# Minibinder edits against an MqsA family antitoxin

The target is a type II toxin-antitoxin system MqsA family antitoxin from Pseudomonadota.

Target sequence: MQLLLTRRRDAARTAAFVAKTRQKLGLDQRQAGEIFGGGVNAFSRYESGKVRTPVSVMQLLTLLDRHPELFEEIRQRRYWIGRTTRIP

Starting binder: PSEAEKLIKEVIEKLKNFRAKDATSILGKMMRILDLVEGDKEKAKLVLNALKYMLRVMLAAMEVQSPEEDERLRKEHKKDYEKAIENLKKVLS

In silico complex, binder last:
Amino acid sequence: MQLLLTRRRDAARTAAFVAKTRQKLGLDQRQAGEIFGGGVNAFSRYESGKVRTPVSVMQLLTLLDRHPELFEEIRQRRYWIGRTTRIP
Amino acid sequence: PSEAEKLIKEVIEKLKNFRAKDATSILGKMMRILDLVEGDKEKAKLVLNALKYMLRVMLAAMEVQSPEEDERLRKEHKKDYEKAIENLKKVLS
């Protein structure tokens, strides 16, 4: 019982953090999925708690929450390795 | 050597032969380095500059699915790795 409640609280905090950080960066869920991977439905699933947010995505969001100015580099540049990311 | 210095040296060695599978570990170490040096504004700026170059690499690394893509990532982002290393070496000096 106690372990399940702890896991639910951690999952809720993680999902809330993901949603707050995405919104702080000015992204809707589709845009975030295009930039951070997983496709148009990924962030809906992270933010509802249906799918655990990958460590790589959590690390990037944690960094960008603390230092959102780093995201401006991505917004002003197209991504590397011959791919194009549309960022508003 | 301090925890920050040990981590910096580990990150530099990994960046000299970067592999996409190591990207998450490297980013975590760089964020820890930033926490450890945040009381020194000059060192914090250097680590943030290194993180700036690694951010582009991290986004590309998340899309790597083959050894061929891993090698291409390593070659095409060589300048980013070098600039990140340059900044991290200045934290040591």

Every structure and outcome here comes from computational prediction, not measurement.

## Arginine in place of Glu69

Glu69, in binder helix 4, has no steady contact with the target. The candidate ranks about level with the starting design, which remains the parent sequence. Arginine finds no lasting partner either, so the reversed charge probably matters little.

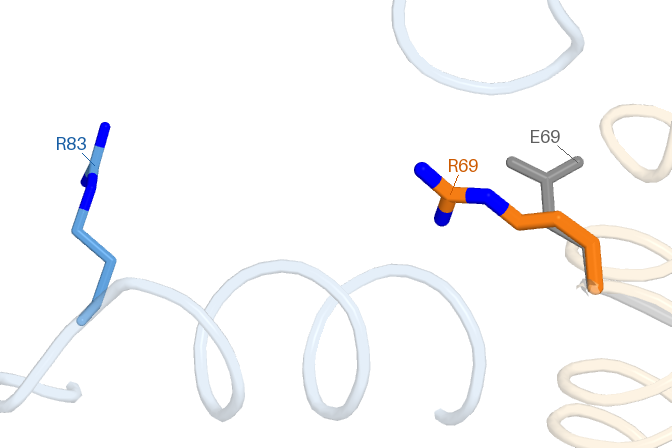
Arginine in place of Glu69 near target Arg83, with the old side chain gray, the new one orange and target residues blue. Dashes in these pictures mark polar contacts in a single prediction; the discussion ignores those that don't recur across predictions.

## Phenylalanine in place of Leu51, isoleucine in place of Met62

In binder helix 3, Leu51 rests on target Leu63, and Met62 on target Phe36 and Leu60. This pair ranks worse and is dropped. Phe51 still meets Leu63, but Ile62 reaches only target Ser56. The shorter, branched side chain may fall short of methionine's hydrophobic partners.

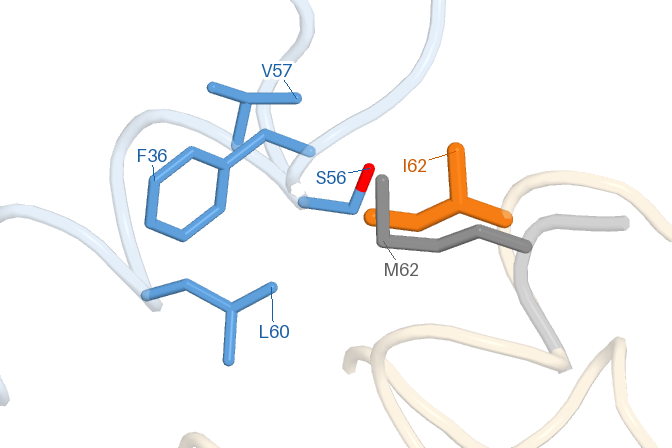
Isoleucine in place of Met62, with target Phe36, Ser56 and Leu60.

## Phenylalanine in place of Leu27

Leu27, in binder helix 2, lies against target Gln59 and Leu60. The edit ranks better and enters the parent sequence. Phe27 keeps those partners and adds target Leu63, although binder Leu34 loses target His67. The larger ring likely covers this hydrophobic surface more fully.

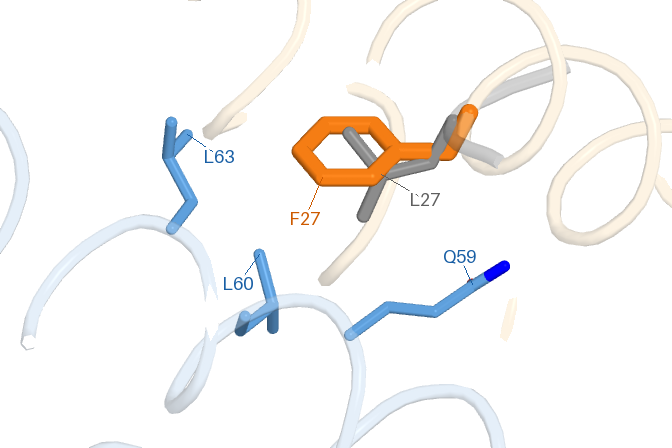
Phenylalanine in place of Leu27, with target Gln59, Leu60 and Leu63.

## Histidine in place of Leu48, tyrosine in place of Leu55

Along binder helix 3, Leu48 touches target His67, while Leu55 sits against target Leu63, Leu70 and Ile74. The candidate ranks far worse and is discarded. No reliable binding pose emerges, so new contacts cannot be read. Either more polar ring could disturb the leucines' packing.

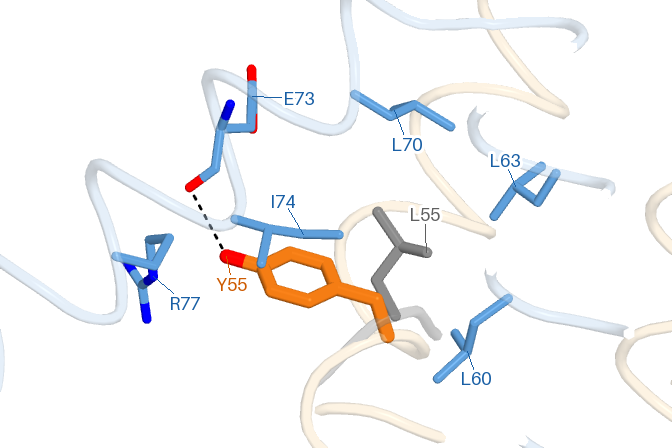
Tyrosine in place of Leu55, with target Leu63, Leu70 and Ile74.

## Tyrosine in place of Met31

Binder Met31, in helix 2, contacts target Thr62 and Leu63. With tyrosine the design ranks worse, so methionine stays. Tyr31 keeps those neighbors and hydrogen-bonds to target Arg66, while binder Arg56 gains target Tyr79. These added contacts do not explain the decline.

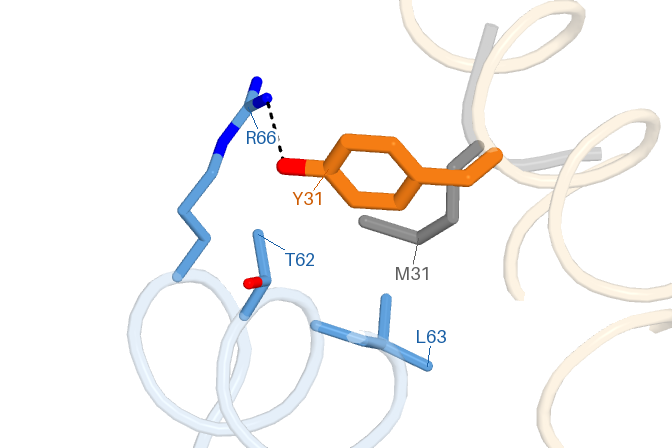
Tyrosine in place of Met31, with target Thr62, Leu63 and Arg66.

## Arginine in place of Leu55, phenylalanine in place of Leu73

Binder Leu55 nestles among target Leu63, Leu70 and Ile74; binder Leu73, in helix 4, has no steady target partner. Ranking far worse, the pair is rejected. The binder's placement becomes uncertain. Burying a charge among hydrophobic residues is a plausible cause, though Phe73 may contribute.

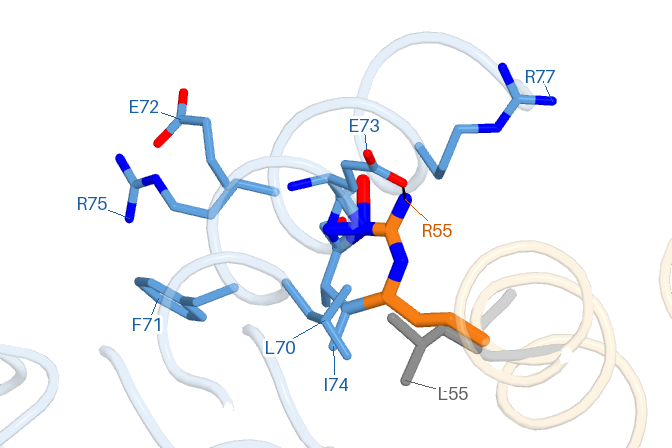
Arginine in place of Leu55, with target Leu70, Glu73 and Ile74.

## Isoleucine in place of Val57, phenylalanine in place of Leu59

Both positions lie in binder helix 3, where Val57 makes no steady target contact and Leu59 meets target Phe36 and Leu60. The ranking is essentially unchanged, and the parent sequence stands. Ile57 remains unengaged. Phe59 adds target Ile35 and Ile74, but binder Met31 loses target Thr62. The site seems to tolerate extra bulk without rewarding it.

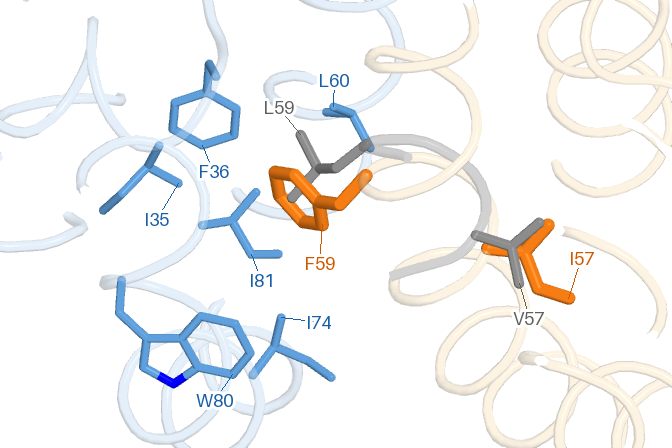
Phenylalanine in place of Leu59 and isoleucine in place of Val57, with target Ile35, Phe36, Leu60 and Ile74.

## Lysine in place of Arg56, proline in place of Glu63

In binder helix 3, Arg56 lies near the like-charged target Arg77, and Glu63 grazes target Gly82. The candidate ranks about the same and is not kept. Lys56 brushes target Glu73 and Arg77, and Pro63 has no steady partner. Binder Leu55 gains target Leu60, and binder Leu59 gains target Ile35. Lysine keeps the positive charge, so any repulsion probably persists.

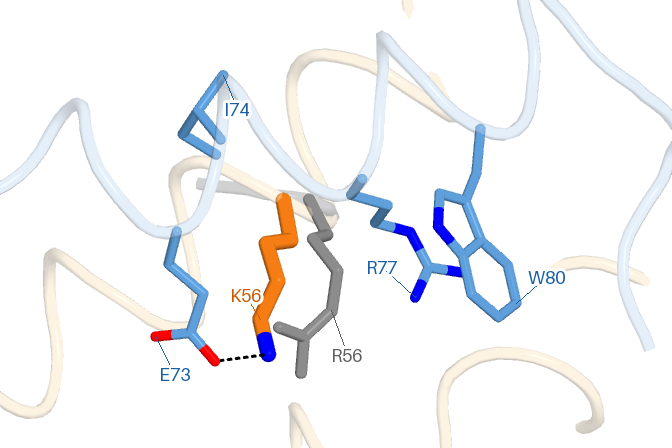
Lysine in place of Arg56, with target Glu73 and Arg77.

## Leucine in place of Met31, lysine in place of Ala44

Binder Met31 leans on target Thr62 and Leu63, while Ala44, in helix 3, lacks a steady target contact. Together the edits rank better, giving a new parent sequence. Leu31 packs against target Gln59 and Leu63, and Lys44 just reaches target His67. Compact leucine may fit more neatly, but neither edit is tested alone.

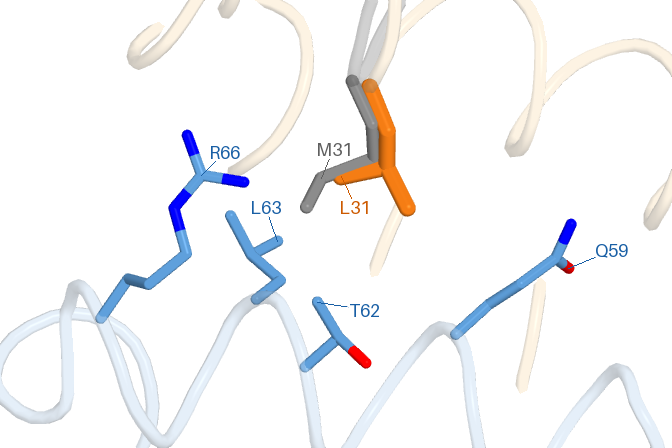
Leucine in place of Met31, with target Gln59, Thr62 and Leu63.

## Asparagine in place of Arg56, isoleucine in place of Leu59

Binder Arg56 forms a salt bridge with target Glu73 and presses against target Arg77. Binder Leu59 touches target Phe36, Leu60 and Ile74. The ranking holds steady, and neither edit is adopted. Asn56 retains only Arg77, and Ile59 only Ile74. Binder Leu55 trades target Leu63 for Glu73, and a new salt bridge from binder Asp80 to Arg77 may offset the losses.

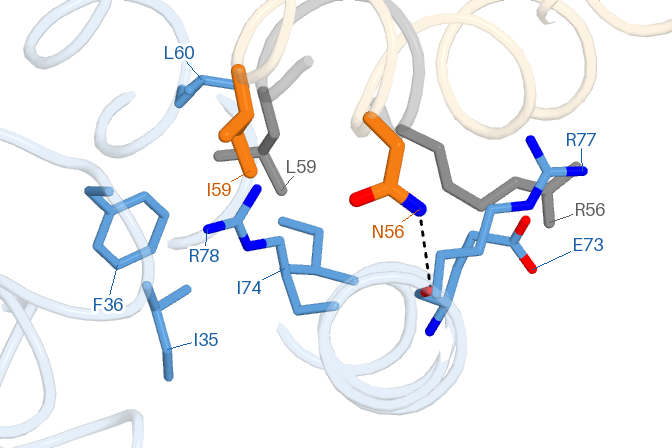
Isoleucine in place of Leu59 and asparagine in place of Arg56, with target Phe36, Glu73, Ile74 and Arg77.

## Tyrosine in place of Leu55, aspartate in place of Ala60

Binder Leu55 covers target Leu63, Leu70 and Ile74, whereas Ala60, also in helix 3, has no steady partner. This candidate ranks worse and is set aside. Tyr55 keeps Ile74 but exchanges the leucines for target Phe36 and Leu60. Asp60 meets target Trp80, and binder Lys52 forms a salt bridge with target Glu73. Tyrosine may be too large for leucine's niche, though aspartate could share the blame.

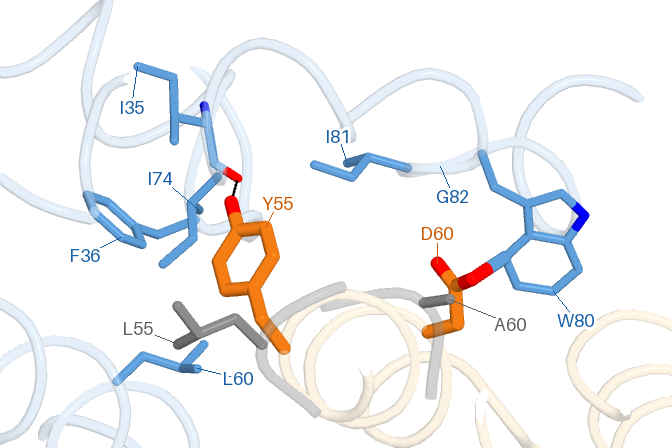
Tyrosine in place of Leu55 and aspartate in place of Ala60, with target Phe36, Leu60, Ile74 and Trp80.

## Glutamate in place of Lys44, alanine in place of Glu63

Binder Lys44 skims target His67, and binder Glu63 forms a salt bridge with target Arg83. The result ranks alongside the parent sequence, which is retained. Neither new residue holds a target contact, and binder Leu55 loses target Ile74. Both original charges appear dispensable.

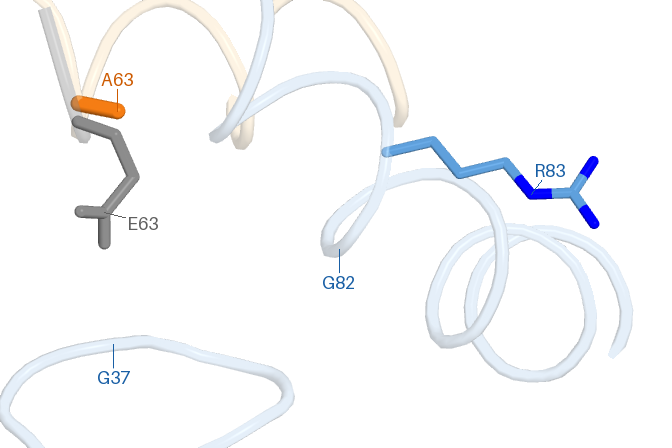
Alanine in place of Glu63, with target Gly82 and Arg83.

## Phenylalanine in place of Leu51, isoleucine in place of Ala84

Binder Leu51 contacts target Leu63, while Ala84, in helix 4, has no steady target contact. The pair ranks better, and both edits are carried forward. Phe51 stays on Leu63, Ile84 remains unengaged, and binder Leu59 loses target Leu60. The contacts leave the gain unexplained, although fuller packing by either residue is possible. The earlier decline with Phe51 may therefore reflect Ile62.

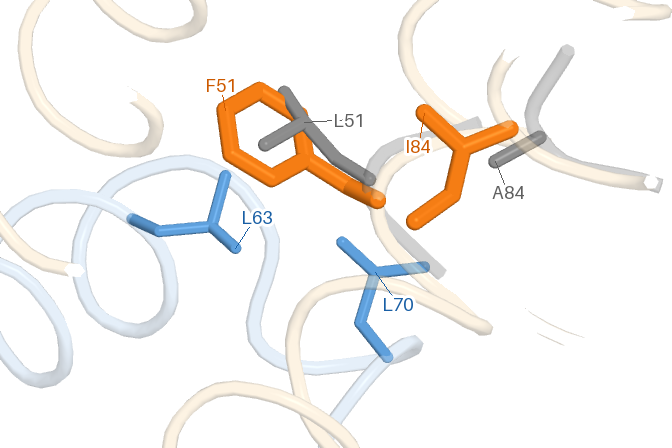
Phenylalanine in place of Leu51 and isoleucine in place of Ala84, with target Leu63 and Leu70.

## Tyrosine in place of Thr24

Thr24, in binder helix 2, tucks against target Val55 and Ser56 and makes a backbone hydrogen bond to target Gln59. Tyrosine ranks worse, so threonine remains. The hydrogen bond survives but the packing disappears, suggesting that the ring cannot fit where threonine does.

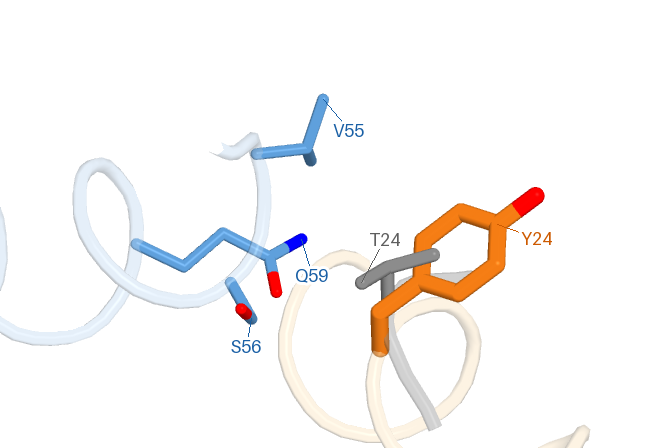
Tyrosine in place of Thr24, with target Val55, Ser56 and Gln59.

## Arginine in place of Lys52, tyrosine in place of Glu69

Lys52, in binder helix 3, lies along target Leu70 and Glu73; binder Glu69 grazes target Ile87. The ranking hardly moves, leaving the parent sequence intact. Arg52 forms a salt bridge with Glu73 but leaves Leu70, and Tyr69 settles against Ile87. Gains and losses may cancel.

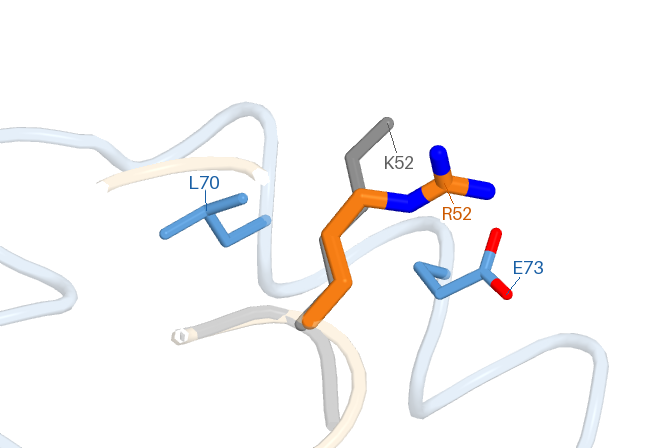
Arginine in place of Lys52, with target Leu70 and Glu73.

## Leucine in place of Phe27, leucine in place of Phe51

Binder Phe27 spans target Gln59, Leu60 and Leu63, and binder Phe51 also touches Leu63. Restoring both leucines ranks far worse, so the rings stay. Leu27 keeps only Gln59, while Leu51 still meets Leu63. Binder Lys52 loses target Leu70, and binder Met58 loses target Gln59. Smaller side chains probably leave the interface underfilled.

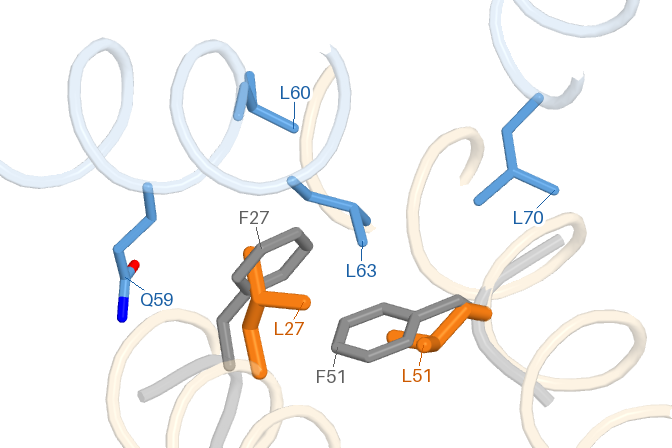
Leucine in place of both Phe27 and Phe51, with target Gln59, Leu60 and Leu63.

## Tyrosine in place of Phe51, aspartate in place of Met62

Binder Phe51 sits on target Leu63, and binder Met62 on target Ser56 and Leu60. The candidate ranks far worse and goes no further. Tyr51 keeps Leu63. Asp62 hydrogen-bonds to Ser56 but gives up Leu60, and binder Met58 loses Ser56. Either new polar group may be costly to bury.

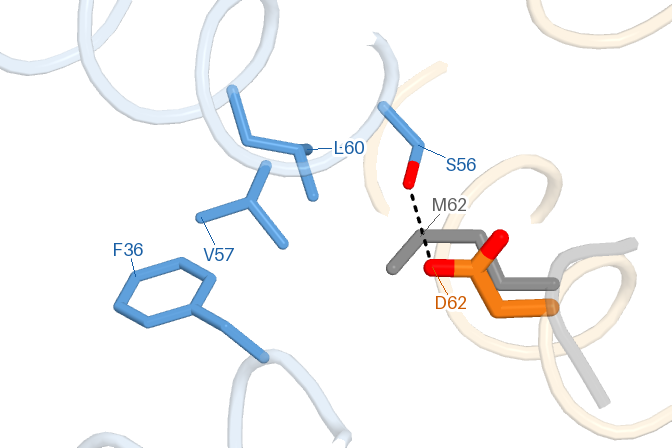
Aspartate in place of Met62, with target Ser56 and Leu60.

## Histidine in place of Leu31, tyrosine in place of Phe51

Binder Leu31 touches target Gln59 and Leu63, sharing the latter with binder Phe51. These edits rank far worse, and the parent sequence is kept. His31 reaches only target Thr62, Tyr51 stays on Leu63, and binder Lys52 loses target Leu70. Polar groups seem unwelcome around Leu63, though the two effects cannot be separated.

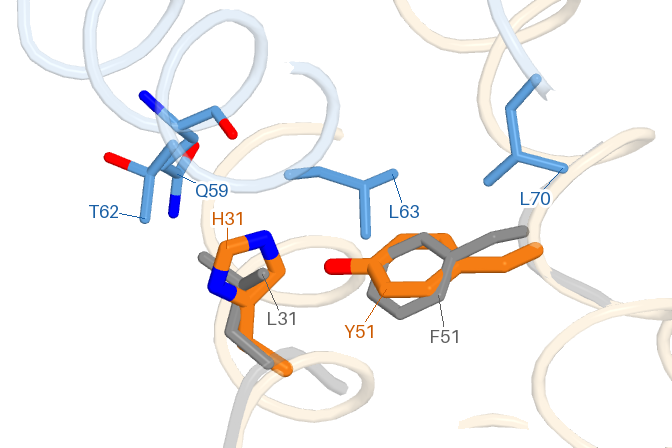
Histidine in place of Leu31 and tyrosine in place of Phe51, with target Gln59, Thr62 and Leu63.

## The resulting design

The best design carries Phe27, Leu31, Lys44, Phe51 and Ile84. It ranks far better than the start, with a confidently predicted interface.

Final binder: PSEAEKLIKEVIEKLKNFRAKDATSIFGKMLRILDLVEGDKEKKKLVLNAFKYMLRVMLAAMEVQSPEEDERLRKEHKKDYEKIIENLKKVLS

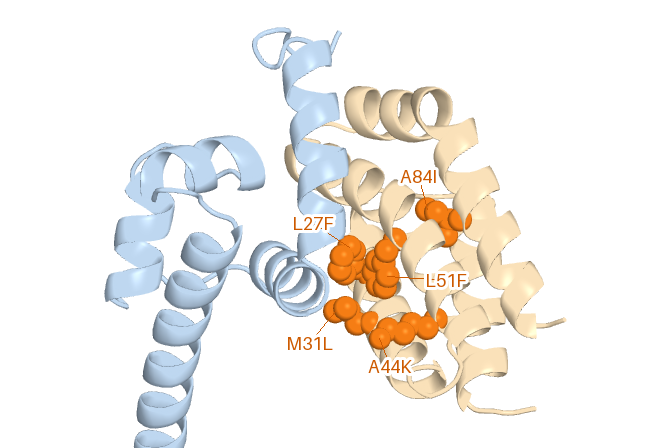
The final complex, with the target pale blue, the binder pale orange and side chains that differ from the start as orange spheres.

## What this target wants

The predictions favor hydrophobic packing from binder helices 2 and 3 onto target Leu60, Leu63, Leu70 and Ile74. In the binder, phenylalanine at 27 has the clearest support. Leucine at 31 and phenylalanine at 51 also look suitable, though each arrives with another edit. Leucine at 55 and methionine at 62 appear worth keeping, as does the small threonine at 24. Binder Leu48 and Met58 add packing, and position 59 tolerates leucine, isoleucine or phenylalanine.

Among charged binder residues, Asp35 pairs with target Arg66 but is untested, while edits at 52, 56, 63 and 69 leave the ranking about level. The predictions disfavor tyrosine at binder positions 24 and 31 and, on evidence from paired edits, polar or charged side chains at 48, 51, 55 and 62. An added hydrogen bond or salt bridge does not ensure a better ranking.